A histidine on one helix of the target, a SnoaL-like domain-containing protein, stood between a mostly nonpolar patch of strands and a helical surface bearing lysines and arginine. A 75-residue helical minibinder lay across this site. All structures and binding outcomes here were computed, not measured.

Target sequence: MSPFDGVSPEQFIADFMTSFTDEIVRGEEDPGPIVDRYYTPDMIQIADGVRIDRDKLIAHIRPVRKNLTHYRLEVHEALASGNRIAARFTLHGQMRKKAVATEVHFFGELAADGRMSRAHQLTRALPTGQGGQGGQPAPGKEEA

Starting binder: FEGLSDEEVEELFWEEDPHNFLGPPGNFNEVAAMSEEEFRLLERRIEVLEERGEEEDEDELKVLRLYREFWEKNH

Predicted complex (target, then binder):
């Protein structure tokens, strides 16, 4: 069964990344179980040339949870073929007092159950302070 | 950075390099682009957390050590 049945590639990546980020940011749950719902135990992600396994991905969660107050995902395009998906998206976030944005070029491979088993990504930080730029909403305020 | 409190080091670190963490599991291109001054700040943050030795900081330390290793490999 294709993990993409009935869902556009754009909608799939939006749902996947938003749900994962929501659990990271708003949860108090231990990171391991969160990662296990989205990635296989033997997952490998190559991020800007760095090999990231499950333990390294788990370690990233608590620093993000502590410091990211607001976020928004903007999917630009995506394509899928078989169990593979490619997407370009921007994650906008408020990291403490700073509004930041990262554009991600992403290639993923999914297991039959819809969990990510392999991924490659390249990232590019976007200029901060974009409050007057058309087409992008400003991140939320720094205070909760 | 040697004159800053642990809290001041933390605040400065997050003011200078917040992009490093936004791009799961990190924006390693931004890590590689850090200046030597930013790298010394990263090292100072690691020292602060290592000296405190608190379990709650173990995940951040693992990430920061990856960032340190990657920066050093690219410089």
């Amino acid at each position: 069964m294709s993990p993409f049945d009935g869902v556009s590639p754009e909608q799939f990546i939006a749902d996947f990344m938003t749900s994962f980020t929501d659990e990271i940011v708003r949860g108090e749950e231990d990171p391991g179980p969160i990662v296990d719902r989205y990635y296989t135990p033997d997952m490998i992600q190559i991020a800007d040339g760095v090999r990231i396994d499950r333990d390294k991905l788990i370690a990233h969660i608590r620093p993000v949870r502590k410091n990211l107050t607001h976020y928004r995902l903007e999917v630009h395009e995506a394509l899928a073929s078989g169990n593979r998906i490619a997407a370009r998206f921007t994650l906008h976030g408020q990291m403490r007092k700073k509004a930041v944005a990262t554009e991600v070029h992403f290639f993923g491979e999914l297991a039959a159950d819809g969990r990510m088993s392999r991924a490659h990504q390249l990232t590019r930080a976007l200029p901060t302070g974009q409050g007057g730029q058309g087409g992008q909403p400003a991140p939320g305020k720094e205070e909760a | 950075f040697e004159g800053l409190s642990d809290e001041e080091v933390e605040e400065l670190f997050w003011e200078e390099d917040p992009h490093n963490f936004l791009g799961p599991p990190g924006n390693f291109n931004e890590v590689a682009a850090m200046s030597e001054e930013e790298f010394r700040l990263l090292e100072r943050r690691i020292e602060v957390l290592e000296e405190r030795g608190e379990e709650e900081d173990e995940d951040e330390l693992k990430v920061l050590r990856l960032y340190r290793e990657f920066w050093e490999k690219n410089h």

Each mutant was built on the best design so far, the incumbent, and compared with it. Substituted residues belonged to the binder, and the partners they touched to the target.

## Mutant 1

Helix 4 received arginine in place of Lys62, proline in place of Leu66 and tyrosine in place of Phe70, which had touched target Ala59, Lys56 and Val50, respectively. As modeled, the set appeared to impair binding severely. No reliable complex emerged, plausibly because proline disrupted the helix.

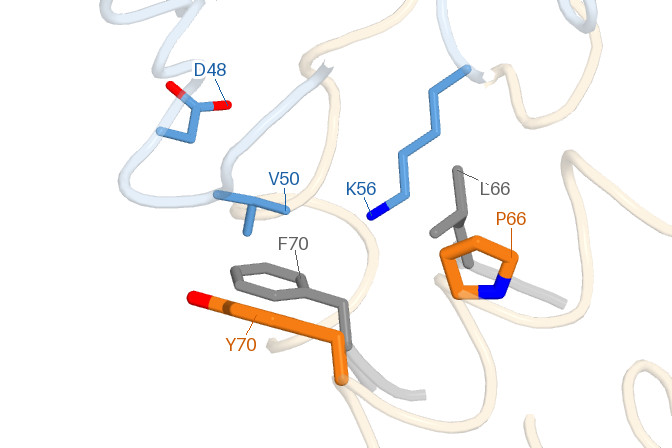
Tyr70 and Pro66 near target Asp48, Val50 and Lys56, with old side chains gray, new ones orange and target residues blue. Each close-up shows one of several predicted models, with close polar atoms joined by dashes; the text counts only contacts that most of the models share.

## Mutant 2

Leucine went in place of Asp17, serine in place of Gly23, leucine in place of Pro24 and methionine in place of Leu66. The first two had lacked steady contacts, Pro24's backbone had hydrogen-bonded to target Gln45 and Gln121, and Leu66 had met Lys56.

The combination was a predicted gain for binding and became the incumbent. Leu24 reached target Val64 and Leu91, Ser23 grazed the strands, Met66 kept Lys56, and Leu17 made no steady contact. Burying leucine among nonpolar residues probably helped, though it was not tested alone.

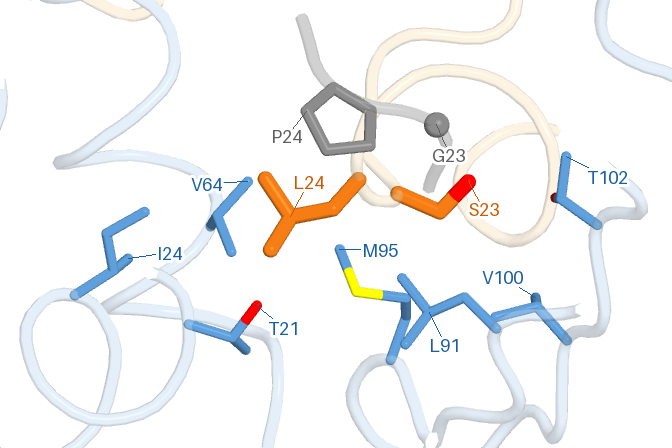
Leu24 and Ser23 near target Val64, Leu91, Met95 and Thr102.

## Mutant 3

This mutant had isoleucine in place of Asp59, serine in place of Tyr67 and tryptophan in place of Phe70. Asp59 had formed a salt bridge with target Arg62, Tyr67 had grazed His60, and Phe70 had touched Val50. As a result, much predicted affinity was lost. The binder found no dependable placement, perhaps partly because isoleucine could not pair with arginine.

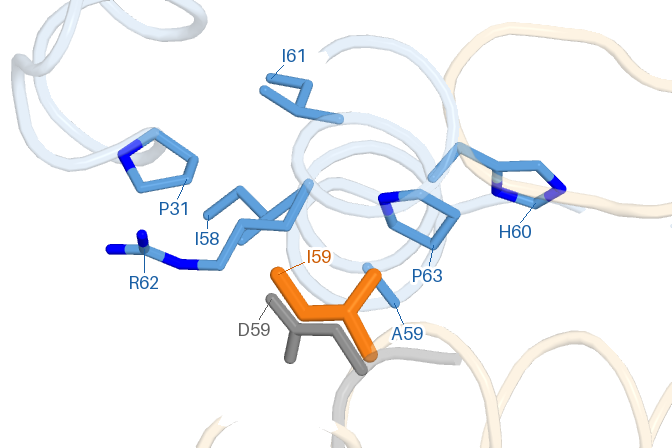
Ile59, laid onto the earlier pose, near target Ala59 and Arg62.

## Mutant 4

Histidine stood in place of Asn27, alanine in place of Glu30 and leucine in place of Val63. Asn27 had hydrogen-bonded to target Thr123, Glu30 had touched Ala125, and Val63 had rested on Ala59 and His60.

In our computational screen, these were predicted to weaken binding greatly. The binder shifted: His27 bonded to target His60, Ala30 lost contact, and Leu63 added Pro63. Binder Phe28 and Asn29 lost their backbone bonds to target Asp48, suggesting a dislodged anchor.

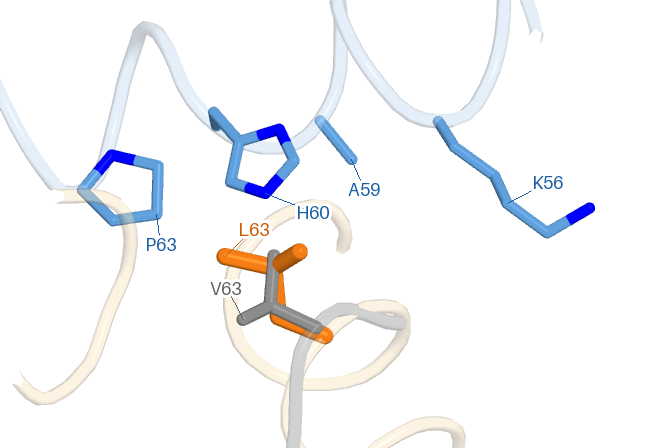
Leu63 against target Ala59, His60 and Pro63.

## Mutant 5

The substitutions were valine in place of His19, histidine in place of Pro25 and tyrosine in place of Glu60. His19 had grazed target Lys98 and Val100, Pro25's backbone had bonded to Gln121, and Glu60 had brushed Pro63.

The computed binding call was much weaker. Tyr60 packed against target Pro63, but Val19 lost contact and His25 lost the backbone bond. Proline's rigidity may have been shaping the loop.

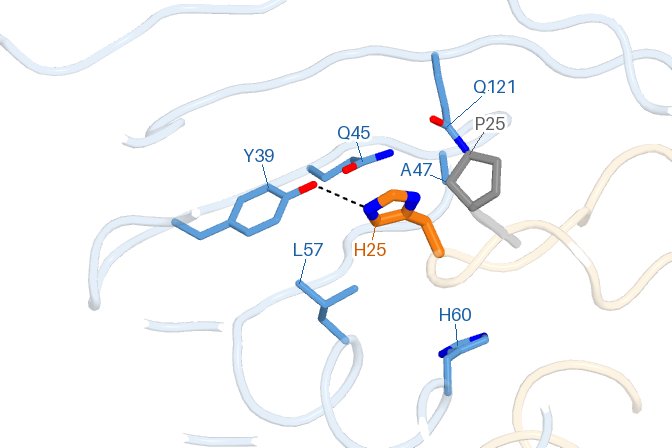
His25 near target Gln45, Ala47 and Gln121, with the old binder laid onto the new pose.

## Mutant 6

Lysine went in place of Glu10, isoleucine in place of Pro25 and alanine in place of Phe28. Glu10 had paired with target Arg96, Pro25 had bonded to Gln121, and Phe28 had covered Asp48, Val50 and Ile52.

Once these were introduced, the modeled interaction weakened. Lys10 faced a like charge, Ile25 lost contact, and Ala28 gave up Ile52 and the backbone bond to Asp48. New salt bridges from binder Glu11 apparently could not compensate.

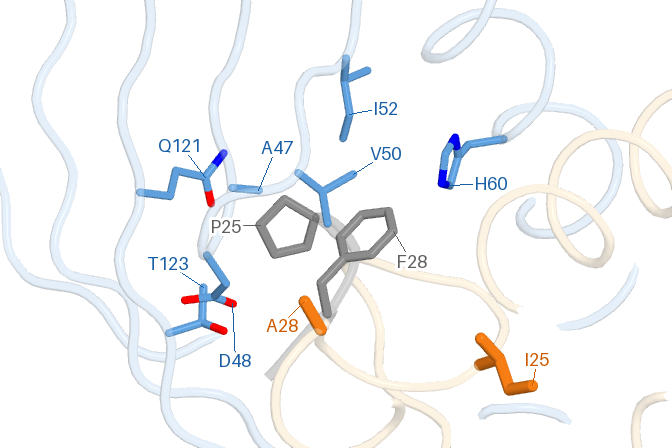
Ala28 and Ile25 near target Asp48, Val50, Ile52 and Gln121.

## Mutant 7

We modeled valine in place of Glu15, asparagine in place of Asp59 and aspartate in place of Glu60. Glu15 had grazed target Lys98, Asp59 had paired with Arg62, and Glu60 had brushed Pro63.

Binding appeared badly impaired in the model. Val15 still grazed Lys98 and Asp60 gained a salt bridge to target Lys66, but neutral Asn59 merely touched Arg62. The lost charge pair was a possible cause.

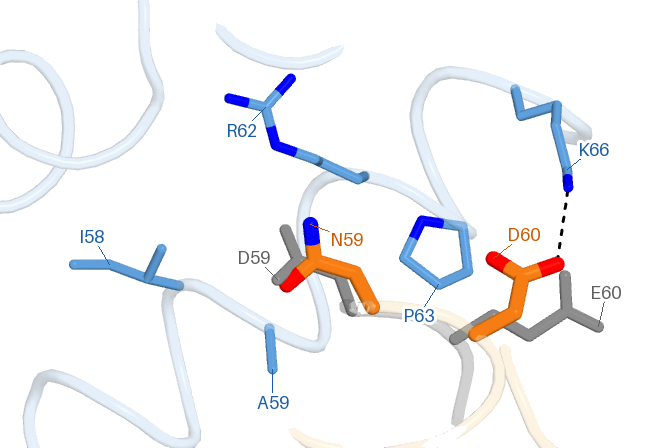
Asn59 and Asp60 near target Arg62, Pro63 and Lys66.

## Mutant 8

Valine in place of Glu15 and asparagine in place of Asp59 returned, with leucine in place of Phe28, the ring over target Val50 and Ile52. The trio was a large predicted loss for binding. No credible complex formed; shrinking the ring may have compounded the missing Arg62 salt bridge.

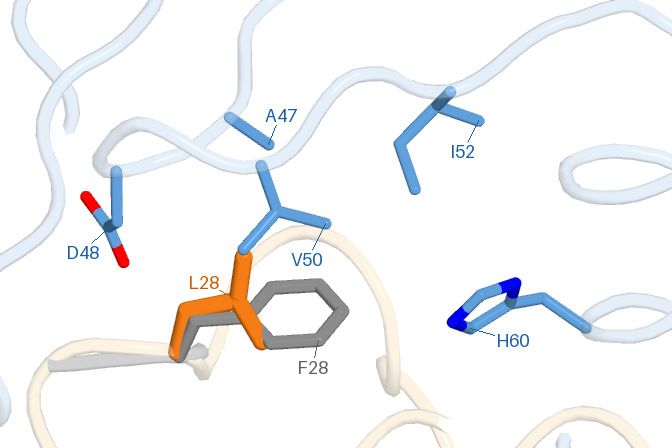
Leu28, laid onto the earlier pose, near target Asp48, Val50 and Ile52.

## Mutant 9

Leucine stood in place of Asn27, lysine in place of Asn29 and methionine in place of Asp59. Both asparagines had hydrogen-bonded to target Thr123, Asn29 also to Asp48, and Asp59 had paired with Arg62. With these substitutions, predicted affinity fell steeply. Docking was too uncertain to read, but removing several polar links together offered a likely explanation.

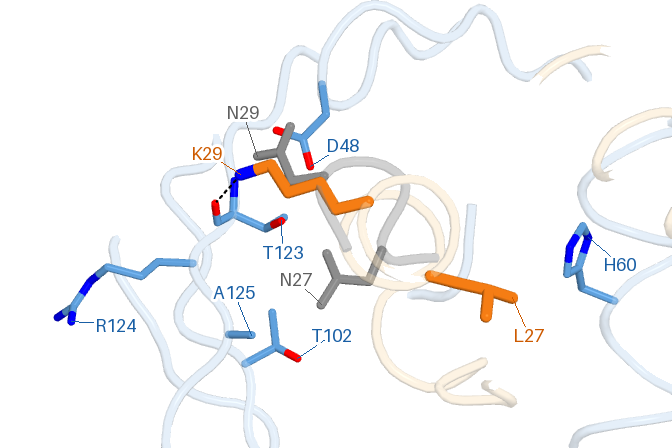
Lys29 and Leu27 near target Asp48 and Thr123.

## Mutant 10

Glutamine went in place of Asn27, isoleucine in place of Phe28 and asparagine in place of Met66. The old residues had engaged target Thr123, the Asp48–Ile52 stretch and Lys56, respectively.

Our screen predicted far weaker binding. Gln27 bonded to target Thr102 and Asn66 to Lys56, while Ile28 touched only Ala47 and Val50. Binder Asn29 also lost a bond to Asp48, again implicating that anchor.

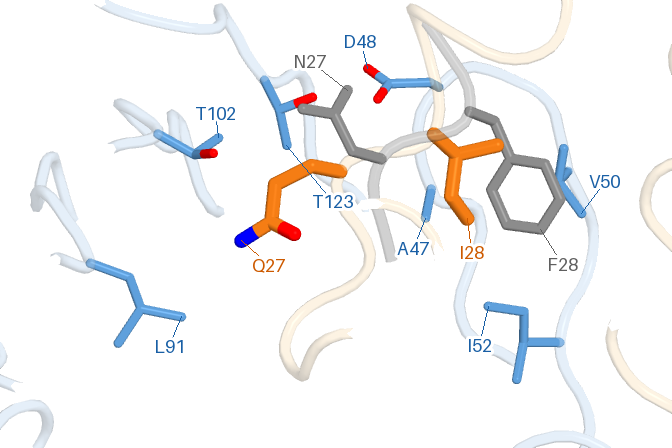
Ile28 and Gln27 near target Ala47, Asp48, Val50 and Thr102.

## Mutant 11

This mutant carried valine in place of Glu15, asparagine in place of Leu24 and phenylalanine in place of Met66. These had grazed target Lys98, packed against Val64 and Leu91, and touched Lys56, respectively.

The predicted binding call was weaker. Val15 remained peripheral and Phe66 added target Val50 and Ile52, but Asn24 left its nonpolar partners, which a polar amide probably suited poorly.

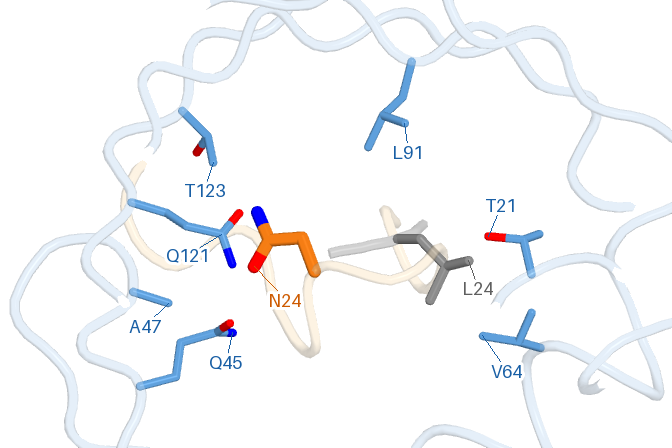
Asn24 near target Gln45, Val64, Leu91 and Gln121.

## Mutant 12

Alanine went in place of Leu24, glutamate in place of Asp59 and leucine in place of Phe70, whose partners had included target Val64, Arg62 and Val50, respectively.

With these introduced, the computed interaction weakened. Glu59 kept the salt bridge and Leu70 kept Val50. Ala24 made backbone bonds to target Gln45 and Gln121 but lost the nonpolar packing, suggesting that size mattered here.

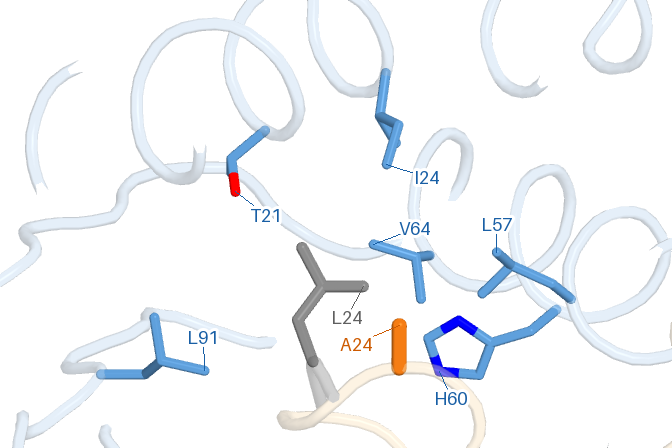
Ala24 near target Val64 and Leu91.

## Mutant 13

We modeled arginine in place of His19, phenylalanine in place of Leu24 and histidine in place of Phe70. His19 had grazed target Lys98 and Val100, Leu24 had met Val64 and Leu91, and Phe70 had touched Val50.

The set appeared to enhance modeled binding and became the incumbent. Phe24 packed against target Phe20, Ile24, His60 and Val64, with backbone bonds to Gln45 and Gln121. Arg19 and His70 added no contacts, so filling this pocket seemed the likeliest contribution.

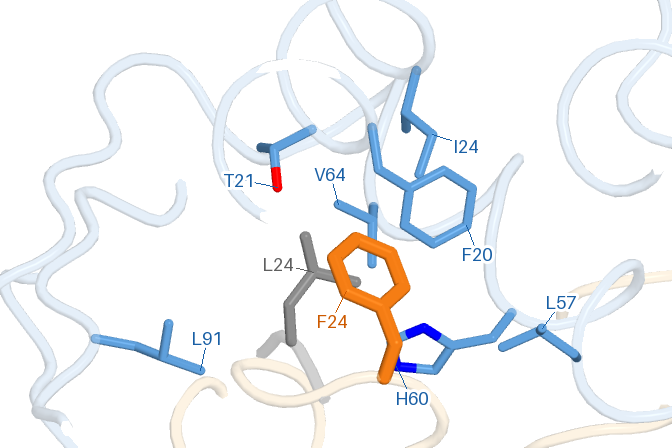
Phe24 among target Phe20, Ile24, His60 and Val64.

## Mutant 14

Leucine stood in place of Pro18, glutamine in place of Phe28 and asparagine in place of Asp59. Pro18 had rested on target Met95, Lys98 and Val100, Phe28 on the patch around Val50, and Asp59 against Arg62. This was a heavy predicted loss for binding. No trustworthy complex remained, perhaps because three separate footholds changed together.

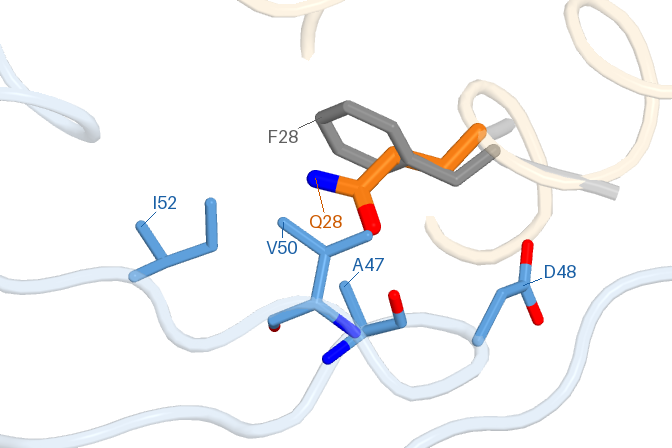
Gln28, laid onto the earlier pose, near target Ala47, Asp48, Val50 and Ile52.

## Mutant 15

Tyrosine went in place of Leu22, arginine in place of Gly26 and glycine in place of Asn27. Leu22 had packed against target Leu91 and Val100–Thr102, Gly26 had skimmed His60 and nearby residues, and Asn27 had bonded to Thr102.

As a result, predicted affinity was lost. Tyr22 moved to target Pro63 and Met95, Arg26 touched His60, and Gly27 lost the bond. Binder Pro18 left Met95 and Val100, suggesting that helix 1 sat less well.

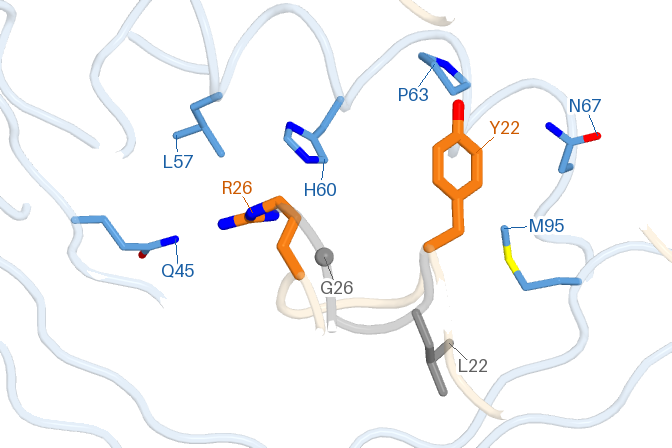
Tyr22 and Arg26 near target His60, Pro63 and Met95, with the old binder laid onto the new pose.

## Mutant 16

This mutant had leucine in place of Asn20, leucine in place of Phe24 and arginine in place of Glu37. Only Phe24 had made steady contacts, in the pocket by target Val64.

Our screen predicted stronger binding, making this the incumbent. Leu24 kept target His60, Val64 and the Gln121 bond, while Leu20 and Arg37 made no steady contacts. Binder Pro25 gained target Ala47 and binder Tyr67 bonded to His60, but other contacts disappeared, leaving the gain without a clear explanation.

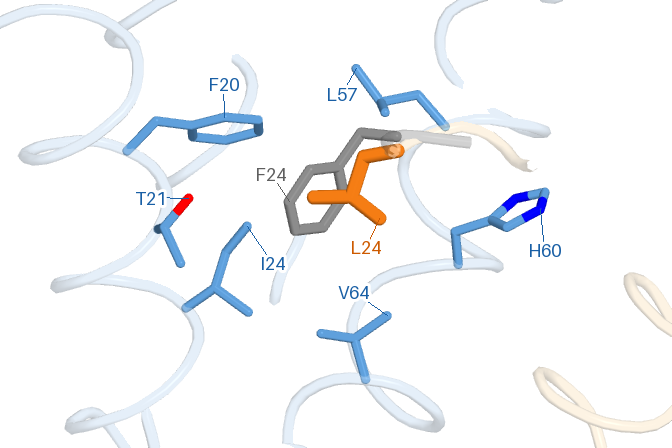
Leu24 near target Phe20, His60 and Val64.

## Mutant 17

Tyrosine stood in place of Leu22, tyrosine in place of Ser23 and glutamine in place of Gly26. Leu22 had lain on the target strands, Ser23 had bonded to Gln121, and Gly26 had skimmed His60.

The computed call was weaker binding. Tyr22 bonded to the backbone of target Leu91–Gly93, Tyr23 touched Thr21 and Leu91, and Gln26 bonded to Gln45. However, binder Pro25 lost target Ala47 and Ile52, and Tyr67 its His60 bond, so added bulk may have displaced the loop.

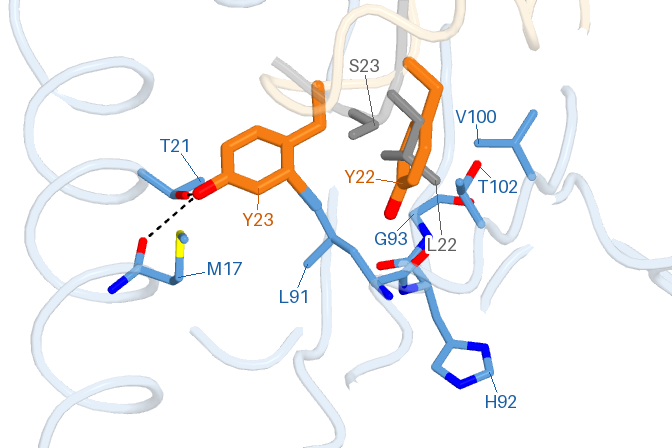
Tyr22 and Tyr23 near target Thr21, Leu91, His92 and Gly93.

## Mutant 18

Proline went in place of Glu15, tyrosine in place of Phe21 and phenylalanine in place of Leu22. Glu15 had by then paired with target Lys98, Phe21 had touched Pro63, and Leu22 the strands.

Once these were introduced, the predicted interaction weakened sharply. Tyr21 added target Met95 and Phe22 reached Leu68, but Pro15 lost the salt bridge and may have distorted helix 1.

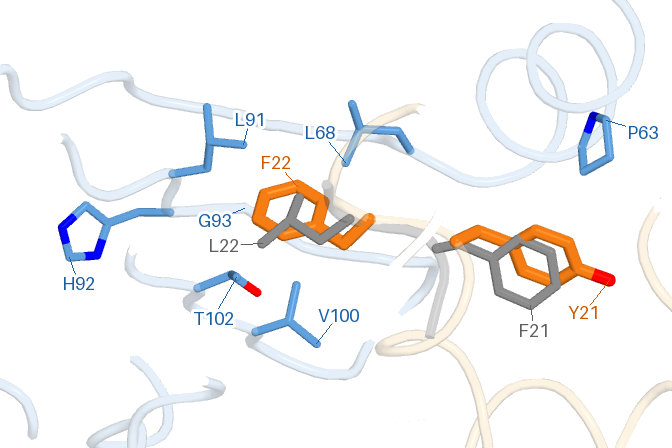
Phe22 and Tyr21 near target Pro63, Leu68 and Leu91.

## Mutant 19

We modeled isoleucine in place of Arg19, phenylalanine in place of Lys62 and tyrosine in place of His70, which had grazed target Val100, touched Ala59 and touched Val50, respectively.

Predicted binding appeared essentially unaffected, and the incumbent stayed. Ile19 packed against target Val100 and Ala125, Phe62 added Lys56, and Tyr70 kept Val50. Binder Asn27 lost its Thr123 bond, possibly offsetting the extra packing.

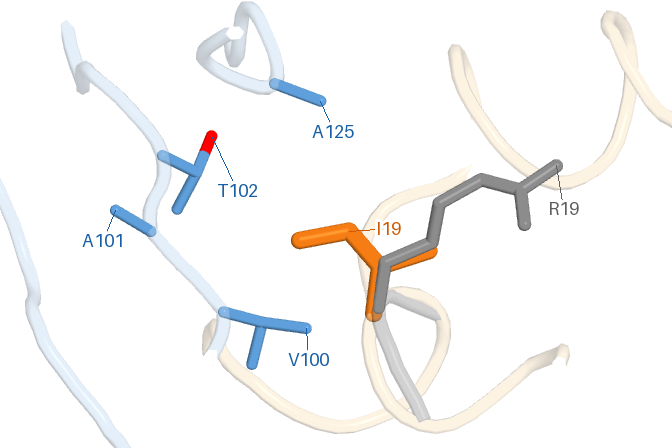
Ile19 near target Val100 and Ala125.

## The design and its site

Mutant 16 was the overall best, with a confidently modeled interface and far better predicted binding than the start. It carried Leu17, Arg19, Leu20, Ser23, Leu24, Arg37, Met66 and His70.

Final binder: FEGLSDEEVEELFWEELPRLFLSLPGNFNEVAAMSEREFRLLERRIEVLEERGEEEDEDELKVLRMYREHWEKNH

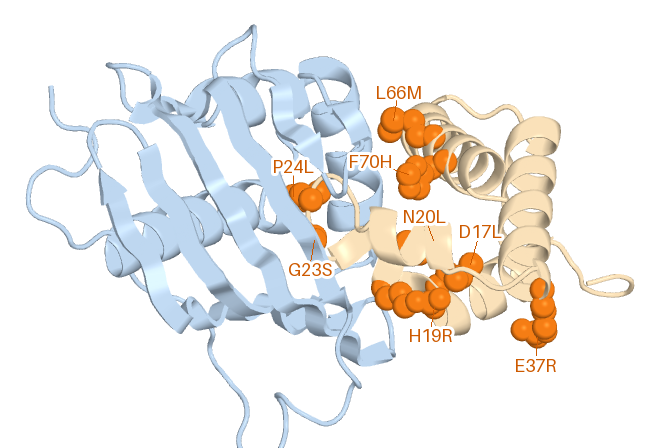
The final complex, with the target pale blue, the binder pale orange and side chains differing from the start as orange spheres.

Since substitutions always came in groups, preferences at single positions remained inferences. The predictions favored a sizeable hydrophobic residue, leucine or phenylalanine, at binder position 24, beside target His60 and Val64. They favored keeping binder Pro25, Phe28 over target Val50 and Ile52, and Asn27 and Asn29 for hydrogen bonds to Thr123 and Asp48. Leucine suited binder position 22 against the strands, and acidic residues at 10, 15 and 59 complemented target Arg96, Lys98 and Arg62. Binder positions 19 and 70 seemed more tolerant.

The predictions disfavored new prolines within helices, alanine or asparagine at 24, aromatic residues at 22, losing the ring at 28 or the charge at 59, and extra contacts gained at the expense of the Asp48 anchor.